Scientist: A tryptophan sits on a loop amid the largely helical site of our target, a lanthionine synthetase C-like protein from Echinicola.

The target sequence is: MINYLHLNFYFSDHLGLIDGKSSTVIYFSVIKNEFYSEEISFLFLEELLGQINQGVSLNYGNGMAGIGSLINYLHQKDLLAESPFELFSVPEDTLLKVLFGARCHEITLSQGLPGIGMYFLFRLKDKGLPEDSFQAMRYKEAIIATIDQLDHLLKTKSTGELDQYDLSIWHGWSGIYLYLLQVGQLGYIKERILGMAHQIRQMMIGRYLKSIS

The starting 65-residue minibinder is: SLFLFLFFFGFFLDFLKEEDEELYEEASDEFSDVLSDSDDDDIEEKLKKVFKKYFIIFIIKEEKQ

Predicted structure:
Amino acid sequence: MINYLHLNFYFSDHLGLIDGKSSTVIYFSVIKNEFYSEEISFLFLEELLGQINQGVSLNYGNGMAGIGSLINYLHQKDLLAESPFELFSVPEDTLLKVLFGARCHEITLSQGLPGIGMYFLFRLKDKGLPEDSFQAMRYKEAIIATIDQLDHLLKTKSTGELDQYDLSIWHGWSGIYLYLLQVGQLGYIKERILGMAHQIRQMMIGRYLKSIS
Amino acid sequence: SLFLFLFFFGFFLDFLKEEDEELYEEASDEFSDVLSDSDDDDIEEKLKKVFKKYFIIFIIKEEKQ
Repeated sequence: MINYLHLNFYFSDHLGLIDGKSSTVIYFSVIKNEFYSEEISFLFLEELLGQINQGVSLNYGNGMAGIGSLINYLHQKDLLAESPFELFSVPEDTLLKVLFGARCHEITLSQGLPGIGMYFLFRLKDKGLPEDSFQAMRYKEAIIATIDQLDHLLKTKSTGELDQYDLSIWHGWSGIYLYLLQVGQLGYIKERILGMAHQIRQMMIGRYLKSIS
Repeated sequence: SLFLFLFFFGFFLDFLKEEDEELYEEASDEFSDVLSDSDDDDIEEKLKKVFKKYFIIFIIKEEKQ
């Protein structure tokens, strides 16, 4: 509650920081400012959906997974009347095809499997989605697939490859770990999640200790 | 993107509230202090520093078992 109010206050005070160059920046201002009308929110959403039609990537940081997550968040907060499934069905099918085709080899939140998984976590929290529905089961399978593929990549990458990741959310261990915490809250595959979390904590602590020595 | 950073920061704070209320209160207070400076051009950078500080503290505490 308090964090939500502070975020809305922040964006209300910084309306002048909205520029026309980034639809993501515009969406942050619209979402965080409860003073915007539903009509204005639809206008910014239409611009964002137009960017999908321009052939954006699949990733979370600047692509379909991130845009889809935003749409689901807006619906969860009652800022969108229509179901995210109706607005994002074709990109969602593309995300599923890439995931089950084992084509994603990136482990970061911005560019890889955790970002794709975040989209499906947002879909599971959709208020119009029955928990025991076929669609909910499909999204759970997608999340498990991201965990299985991520675990495999963590075990097969060399020490040198793993040393490239920093502690940031977008390009480092923090984003991967936060994804695991959110999947762990679902209550299934918990032993796999705990093992992966331990491995990632060791990577993070090691990197942090080197940064201060 | 800033929205996605703030979402994960907010998620972390909500998670802390259930897991370590004392650490949550420290992190939430510092987060609120950064937000109360509404004319600061480097608010995003300050928020990232607050997140990194408390996330590392949490990670170290979790590894203690």

Colleague: That is the target's Trp170. All structures and binding outcomes here come from a prediction model, with nothing measured in an assay.

Scientist: Taking the start as the reference, would the binder change Ser38→Ala be worth keeping?

Colleague: No, predicted binding declines. Ser38 lies in a loop without steady target contact, so its contacts don't explain why this mutant has no reliable pose.

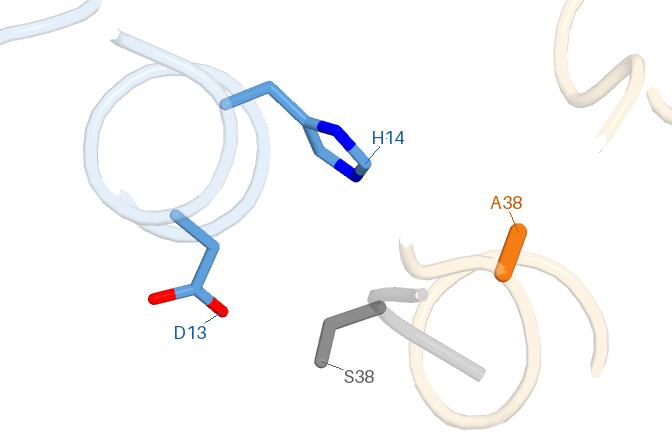
Ser38→Ala is overlaid on the earlier pose near target Asp13 and His14, with the old side chain gray, the new orange and target residues blue. Only one of the repeated predictions is pictured each time, with dashes for its possible hydrogen bonds; the text counts only contacts that most of the models share.

Scientist: Would I regret ordering Phe11→Met + Phe12→Leu + Glu62→Asp?

Colleague: Probably; predicted binding gets far worse. Both first-helix rings pack against target Leu178, and Phe11 also meets Leu181, Gln182 and Gln185, while Glu62 only grazes target Arg201. The model cannot place the mutant confidently, and no change can be singled out.

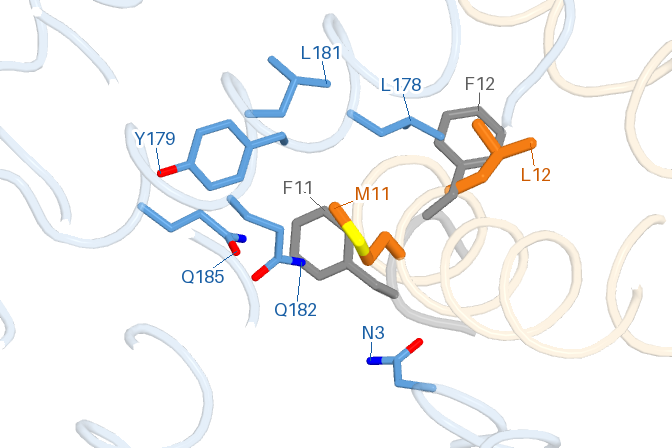
Phe11→Met + Phe12→Leu are shown with target Leu178, Leu181, Gln182 and Gln185.

Scientist: Is Phe55→Met a help, a hindrance or neither?

Colleague: A large predicted help, so it becomes the reference. This third-helix position keeps target Tyr177, Leu178 and Met204 but leaves Ser174. The pose shifts, bringing binder Ile56 onto target Leu167. Flexible methionine may fit this hydrophobic patch better than a rigid ring.

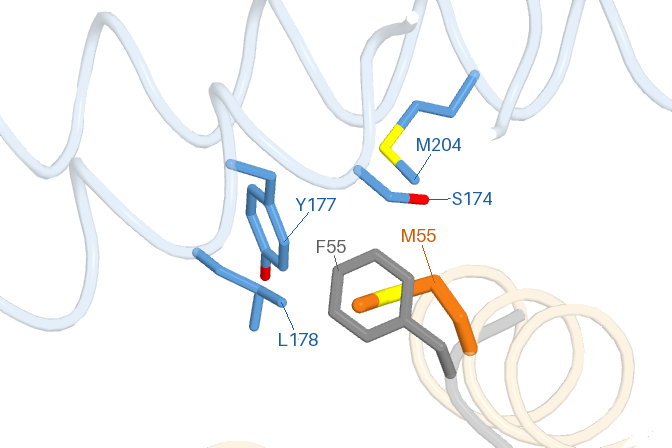
Phe55→Met is shown with target Ser174, Tyr177, Leu178 and Met204.

Scientist: What would you expect from Phe51→Tyr + Lys52→Val + Ile59→Val?

Colleague: Much stronger predicted binding, and all three carry forward. In the third helix, Tyr51 gives up target Leu178 but hydrogen-bonds to the Ser174 backbone. Val52 rests on target Leu167, which lysine only brushed, and Val59 adds target Tyr177 to Arg201, Met204 and Ile205. The pose also moves, so credit belongs to the set.

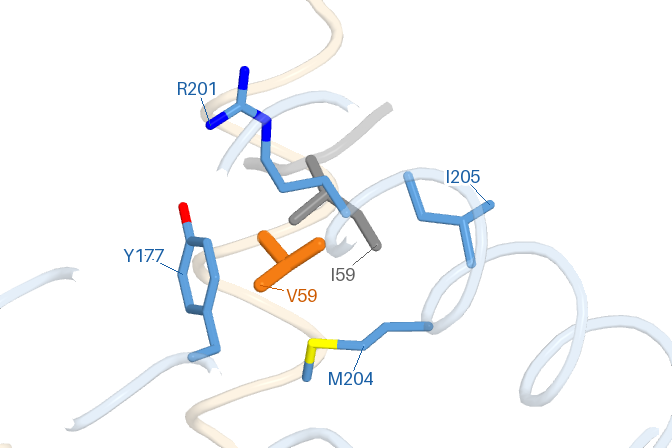
Ile59→Val is shown with target Tyr177, Arg201, Met204 and Ile205.

Scientist: Is Phe3→Pro + Phe8→Tyr + Ile56→Met worth synthesizing for tighter binding?

Colleague: No, it is predicted to bind far worse. Pro3 loses target Phe44 and Glu47, Tyr8 trades target Trp170 for Ile169, and Met56 adds target Ile205. Proline removes a ring and may disturb the start of the first helix, though its effect isn't isolated.

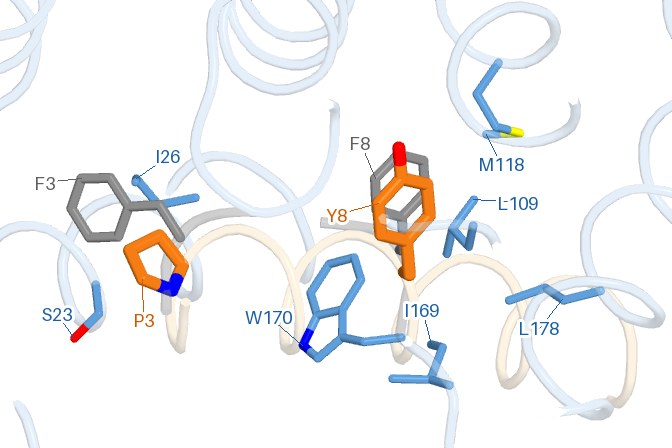
Phe3→Pro + Phe8→Tyr are shown with target Ser23, Leu109, Met118, Ile169 and Trp170.

Scientist: If I adopted Leu2→Ile + Phe31→Tyr + Ile56→Val, would I keep them?

Colleague: No, computed binding falls sharply. Ile2 leaves target Gly20, and second-helix Tyr31 leaves target Thr24 and Phe28. The shorter Val56 retains target Tyr208 but loses Leu167 and Met204. Thinner packing at all three positions is a plausible cause.

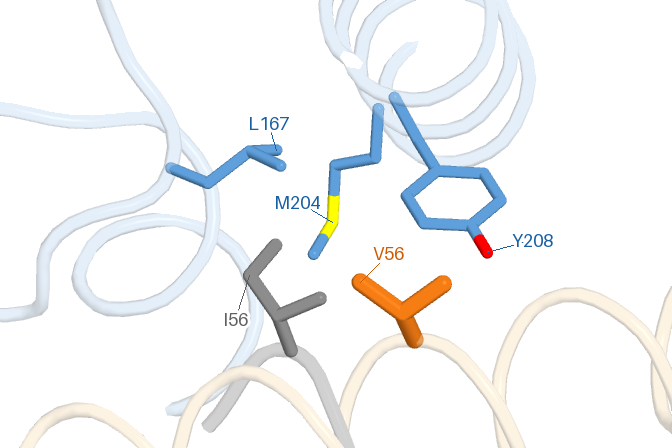
Ile56→Val is shown with target Leu167, Met204 and Tyr208.

Scientist: Is Leu4→Tyr + Phe12→Met + Met55→Leu an order I'd regret?

Colleague: Probably; modelled binding is much weaker. Leu4 nestles against target Asn62, Gly66, Ile67, Leu70 and Trp170, whereas Tyr4, perhaps too bulky, meets only Tyr60 and Trp170 in a shifted pose. Met12 settles on target Leu178, while Leu55 exchanges that residue for Met204.

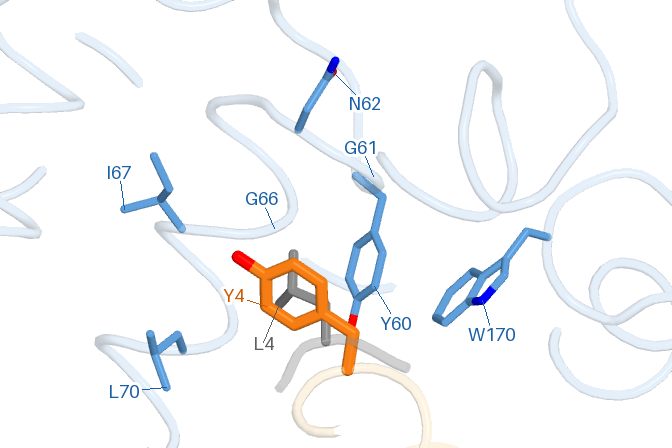
Leu4→Tyr is shown with target Tyr60, Asn62, Gly66, Ile67, Leu70 and Trp170.

Scientist: What is your verdict on Phe3→Lys + Phe8→Leu + Val59→Lys?

Colleague: A major predicted hindrance, with no dependable pose. Two hydrophobic contact residues become charged, and position 8 loses its ring against target Leu109, Met118, Trp170 and Leu178. Lys59 might also be repelled by target Arg201.

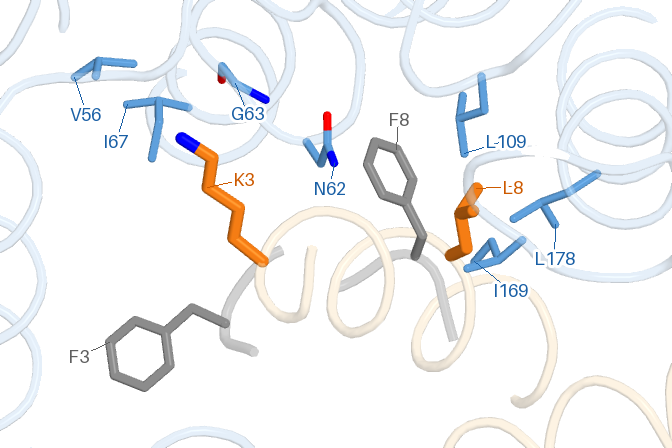
Phe3→Lys + Phe8→Leu are overlaid on the earlier pose near target Ile67, Leu109, Ile169 and Leu178.

Scientist: What should Phe8→Tyr + Phe11→Leu + Phe15→Val do to binding?

Colleague: Strengthen it, by prediction, making this the reference. Tyr8 keeps the old ring's partners, adds target Ile169 and hydrogen-bonds to the target's Gly61 backbone. Leu11 keeps target Phe122 and Gln182 but drops Tyr73, and Val15 still reaches target Leu181. The hydrogen bond may help, but Tyr8 also appeared in a much weaker mutant, so its companions seem to matter.

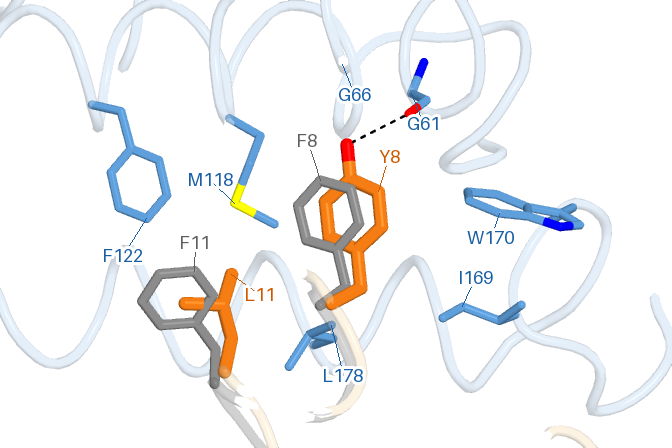
Phe8→Tyr + Phe11→Leu are shown with target Gly61, Met118, Phe122, Ile169 and Trp170.

Scientist: Does Leu6→Asn + Glu18→Asn + Ser38→Gln merit synthesis?

Colleague: No, predicted binding is worse. Leu6 lies against target Thr24, Tyr27 and Phe28, a largely aromatic surface that polar Asn6 abandons as the pose shifts. Positions 18 and 38 have little target contact either way, which points tentatively to position 6.

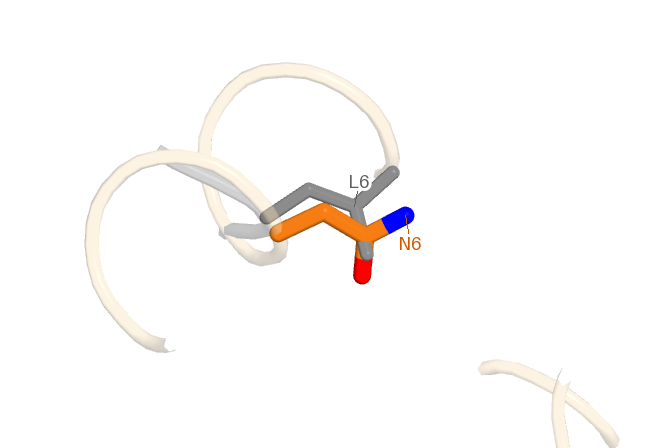
Leu6→Asn is shown with the old binder overlaid on the new pose and no target residue near enough to draw.

Scientist: Would Leu4→Ile + Leu35→Lys + Glu62→Pro be worth adopting?

Colleague: No, computed binding declines. Ile4 swaps target Leu70 for Trp170, and Lys35 still touches target Thr24. Pro62 forfeits the glutamate's hydrogen bond to target Tyr177 and may strain the third helix.

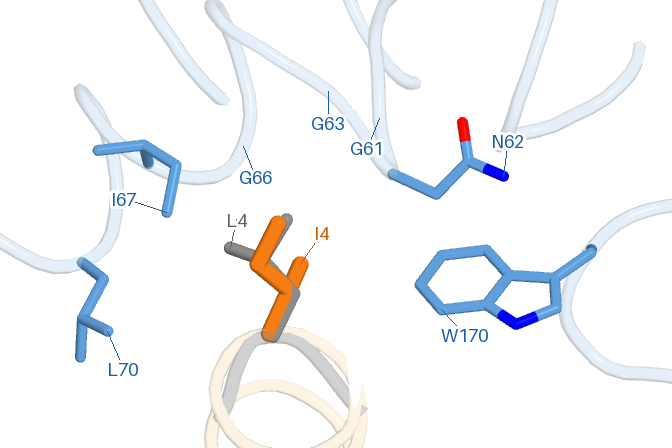
Leu4→Ile is shown with target Asn62, Gly66, Ile67, Leu70 and Trp170.

Scientist: Would I be sorry to order Leu4→Gly + Leu6→Ile + Tyr8→Arg?

Colleague: Probably; predicted binding drops steeply. The pose shifts, and Gly4 and Ile6 lose the leucines' packing. Arg8 forms a salt bridge with target Asp13 but keeps only Trp170 among tyrosine's partners, which seems a poor exchange for so much hydrophobic contact.

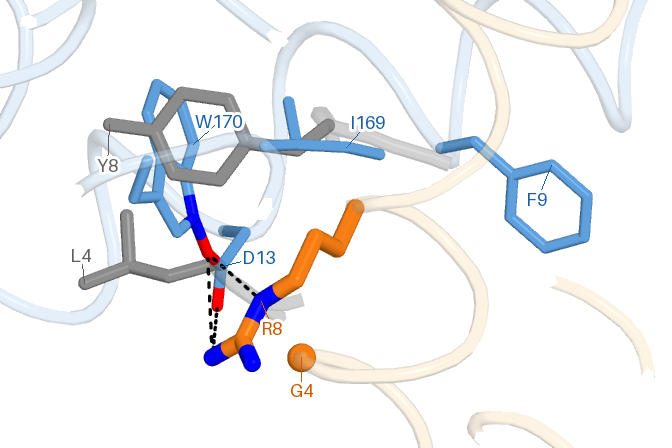
Leu4→Gly + Tyr8→Arg are shown near target Phe9, Asp13, Ile169 and Trp170, with the old binder overlaid on the new pose.

Scientist: Does Lys48→Ser help or hinder?

Colleague: It hinders, in the prediction. Third-helix Lys48 only skims target Trp170, and serine makes no steady contact. Binder Tyr8 also loses its hydrogen bond to target Gly61, so the cost may be indirect.

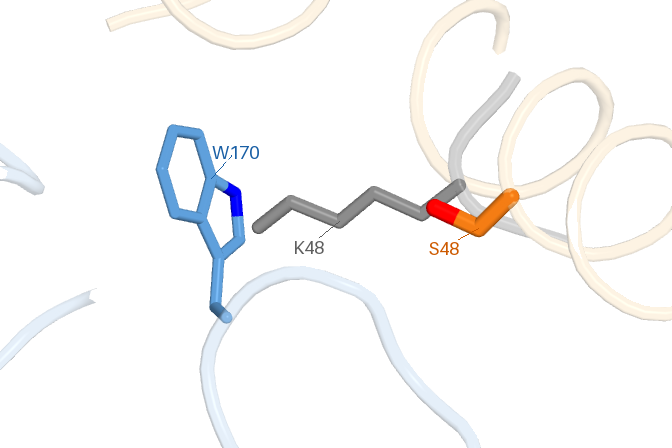
Lys48→Ser is shown with target Trp170.

Scientist: What do you expect of Phe3→Ile + Phe12→Tyr + Glu62→Tyr?

Colleague: Weaker predicted binding. Ile3 gains target Ile26 and Ile31 but loses Glu47, Leu48 and Gln51. Tyr12 leans on target Leu178, and Tyr62 on target Arg201. The hydrogen bonds from binder positions 8 and 62 both vanish, perhaps outweighing the new packing.

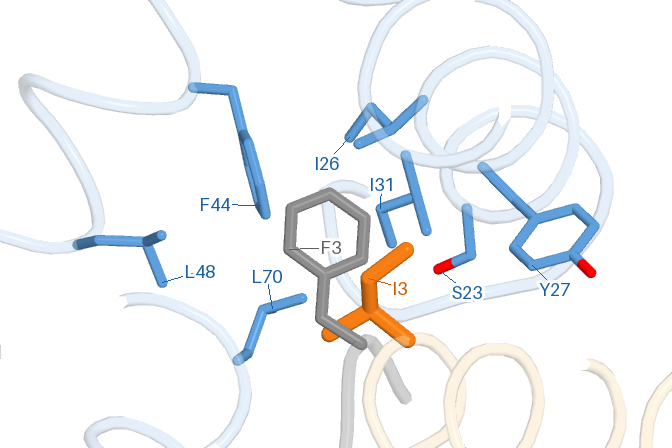
Phe3→Ile is shown with target Ser23, Ile26, Tyr27, Ile31, Phe44 and Leu48.

Scientist: For tighter binding, should I synthesize Leu6→Gln + Asp14→Ser + Glu63→Asp?

Colleague: No, it is expected to bind worse. Gln6 loses the leucine's contacts, as asparagine did, and Ser14 loses a salt bridge to target Lys32. In the shifted pose, the shorter Asp63 hydrogen-bonds to target Gln202 but gives up both the His198 hydrogen bond and the Arg201 salt bridge.

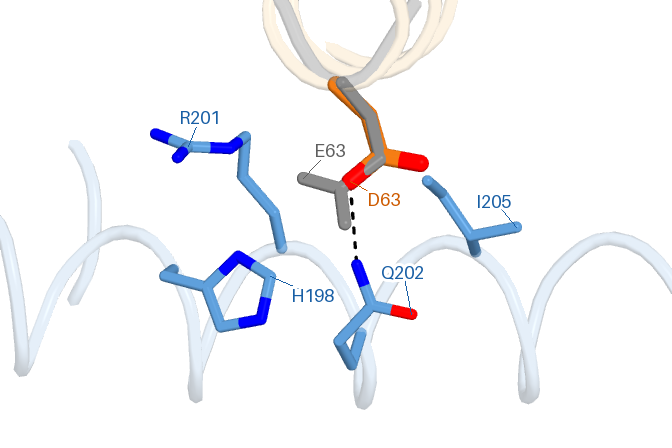
Glu63→Asp is shown with target His198, Arg201, Gln202 and Ile205, with the old binder overlaid on the new pose.

Scientist: Would Phe5→Tyr + Leu11→Ile + Val15→Asp be worth keeping?

Colleague: No, predicted binding declines greatly. Tyr5 adds a hydrogen bond to target Trp170, and Ile11 adds target Leu178. Asp15 trades packing on target Leu181 for hydrogen bonds to Gln182 and Gln185, while binder Asp14 loses its salt bridge. A charge beside that leucine may cost more than the new bonds repay.

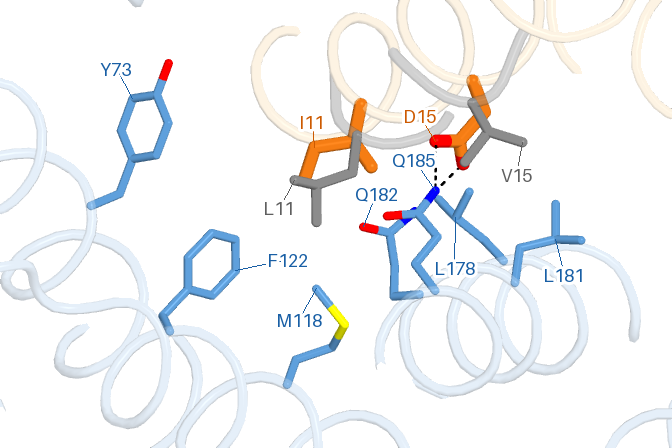
Leu11→Ile + Val15→Asp are shown with target Phe122, Leu178, Leu181, Gln182 and Gln185.

Scientist: Which design comes out best overall?

Colleague: The one carrying Phe8→Tyr + Phe11→Leu + Phe15→Val + Phe51→Tyr + Lys52→Val + Phe55→Met + Ile59→Val. It is predicted to bind far better than the start, with a confidently modelled interface.

Its sequence is: SLFLFLFYFGLFLDVLKEEDEELYEEASDEFSDVLSDSDDDDIEEKLKKVYVKYMIIFVIKEEKQ

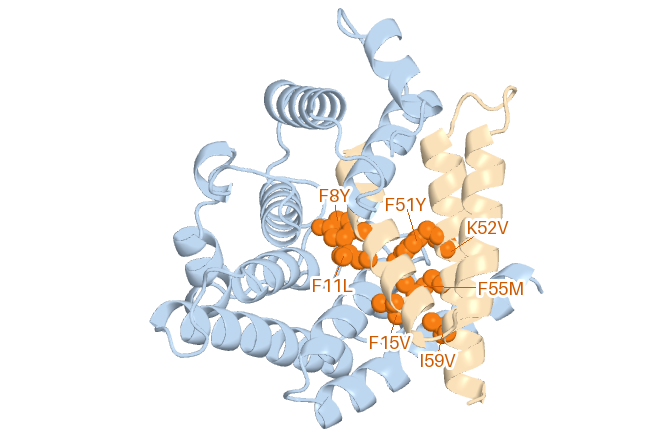
The final complex shows the target in pale blue, the binder in pale orange and side chains differing from the start as orange spheres.

Scientist: So what does this target want from a binder?

Colleague: The predictions favor hydrophobic faces on the binder's first and third helices, though most evidence comes from grouped changes. On the first, they favor Phe3, Leu4 and Leu6 for packing, Tyr8 reaching the target's Gly61 backbone, and modest aliphatic side chains at 11 and 15. On the third, they favor Tyr51 reaching the target's Ser174 backbone, flexible Met55, and aliphatic Val52, Ile56 and Val59. Around these, Asp14, Glu62 and Glu63 pair with target Lys32, Tyr177 and Arg201 respectively.

They disfavor prolines in the helices, charged or small polar residues at the hydrophobic positions, a ring at 4, and shorter side chains at 56 or 63. Even replacing Ser38 or Lys48, with their scant contact, can weaken predicted binding.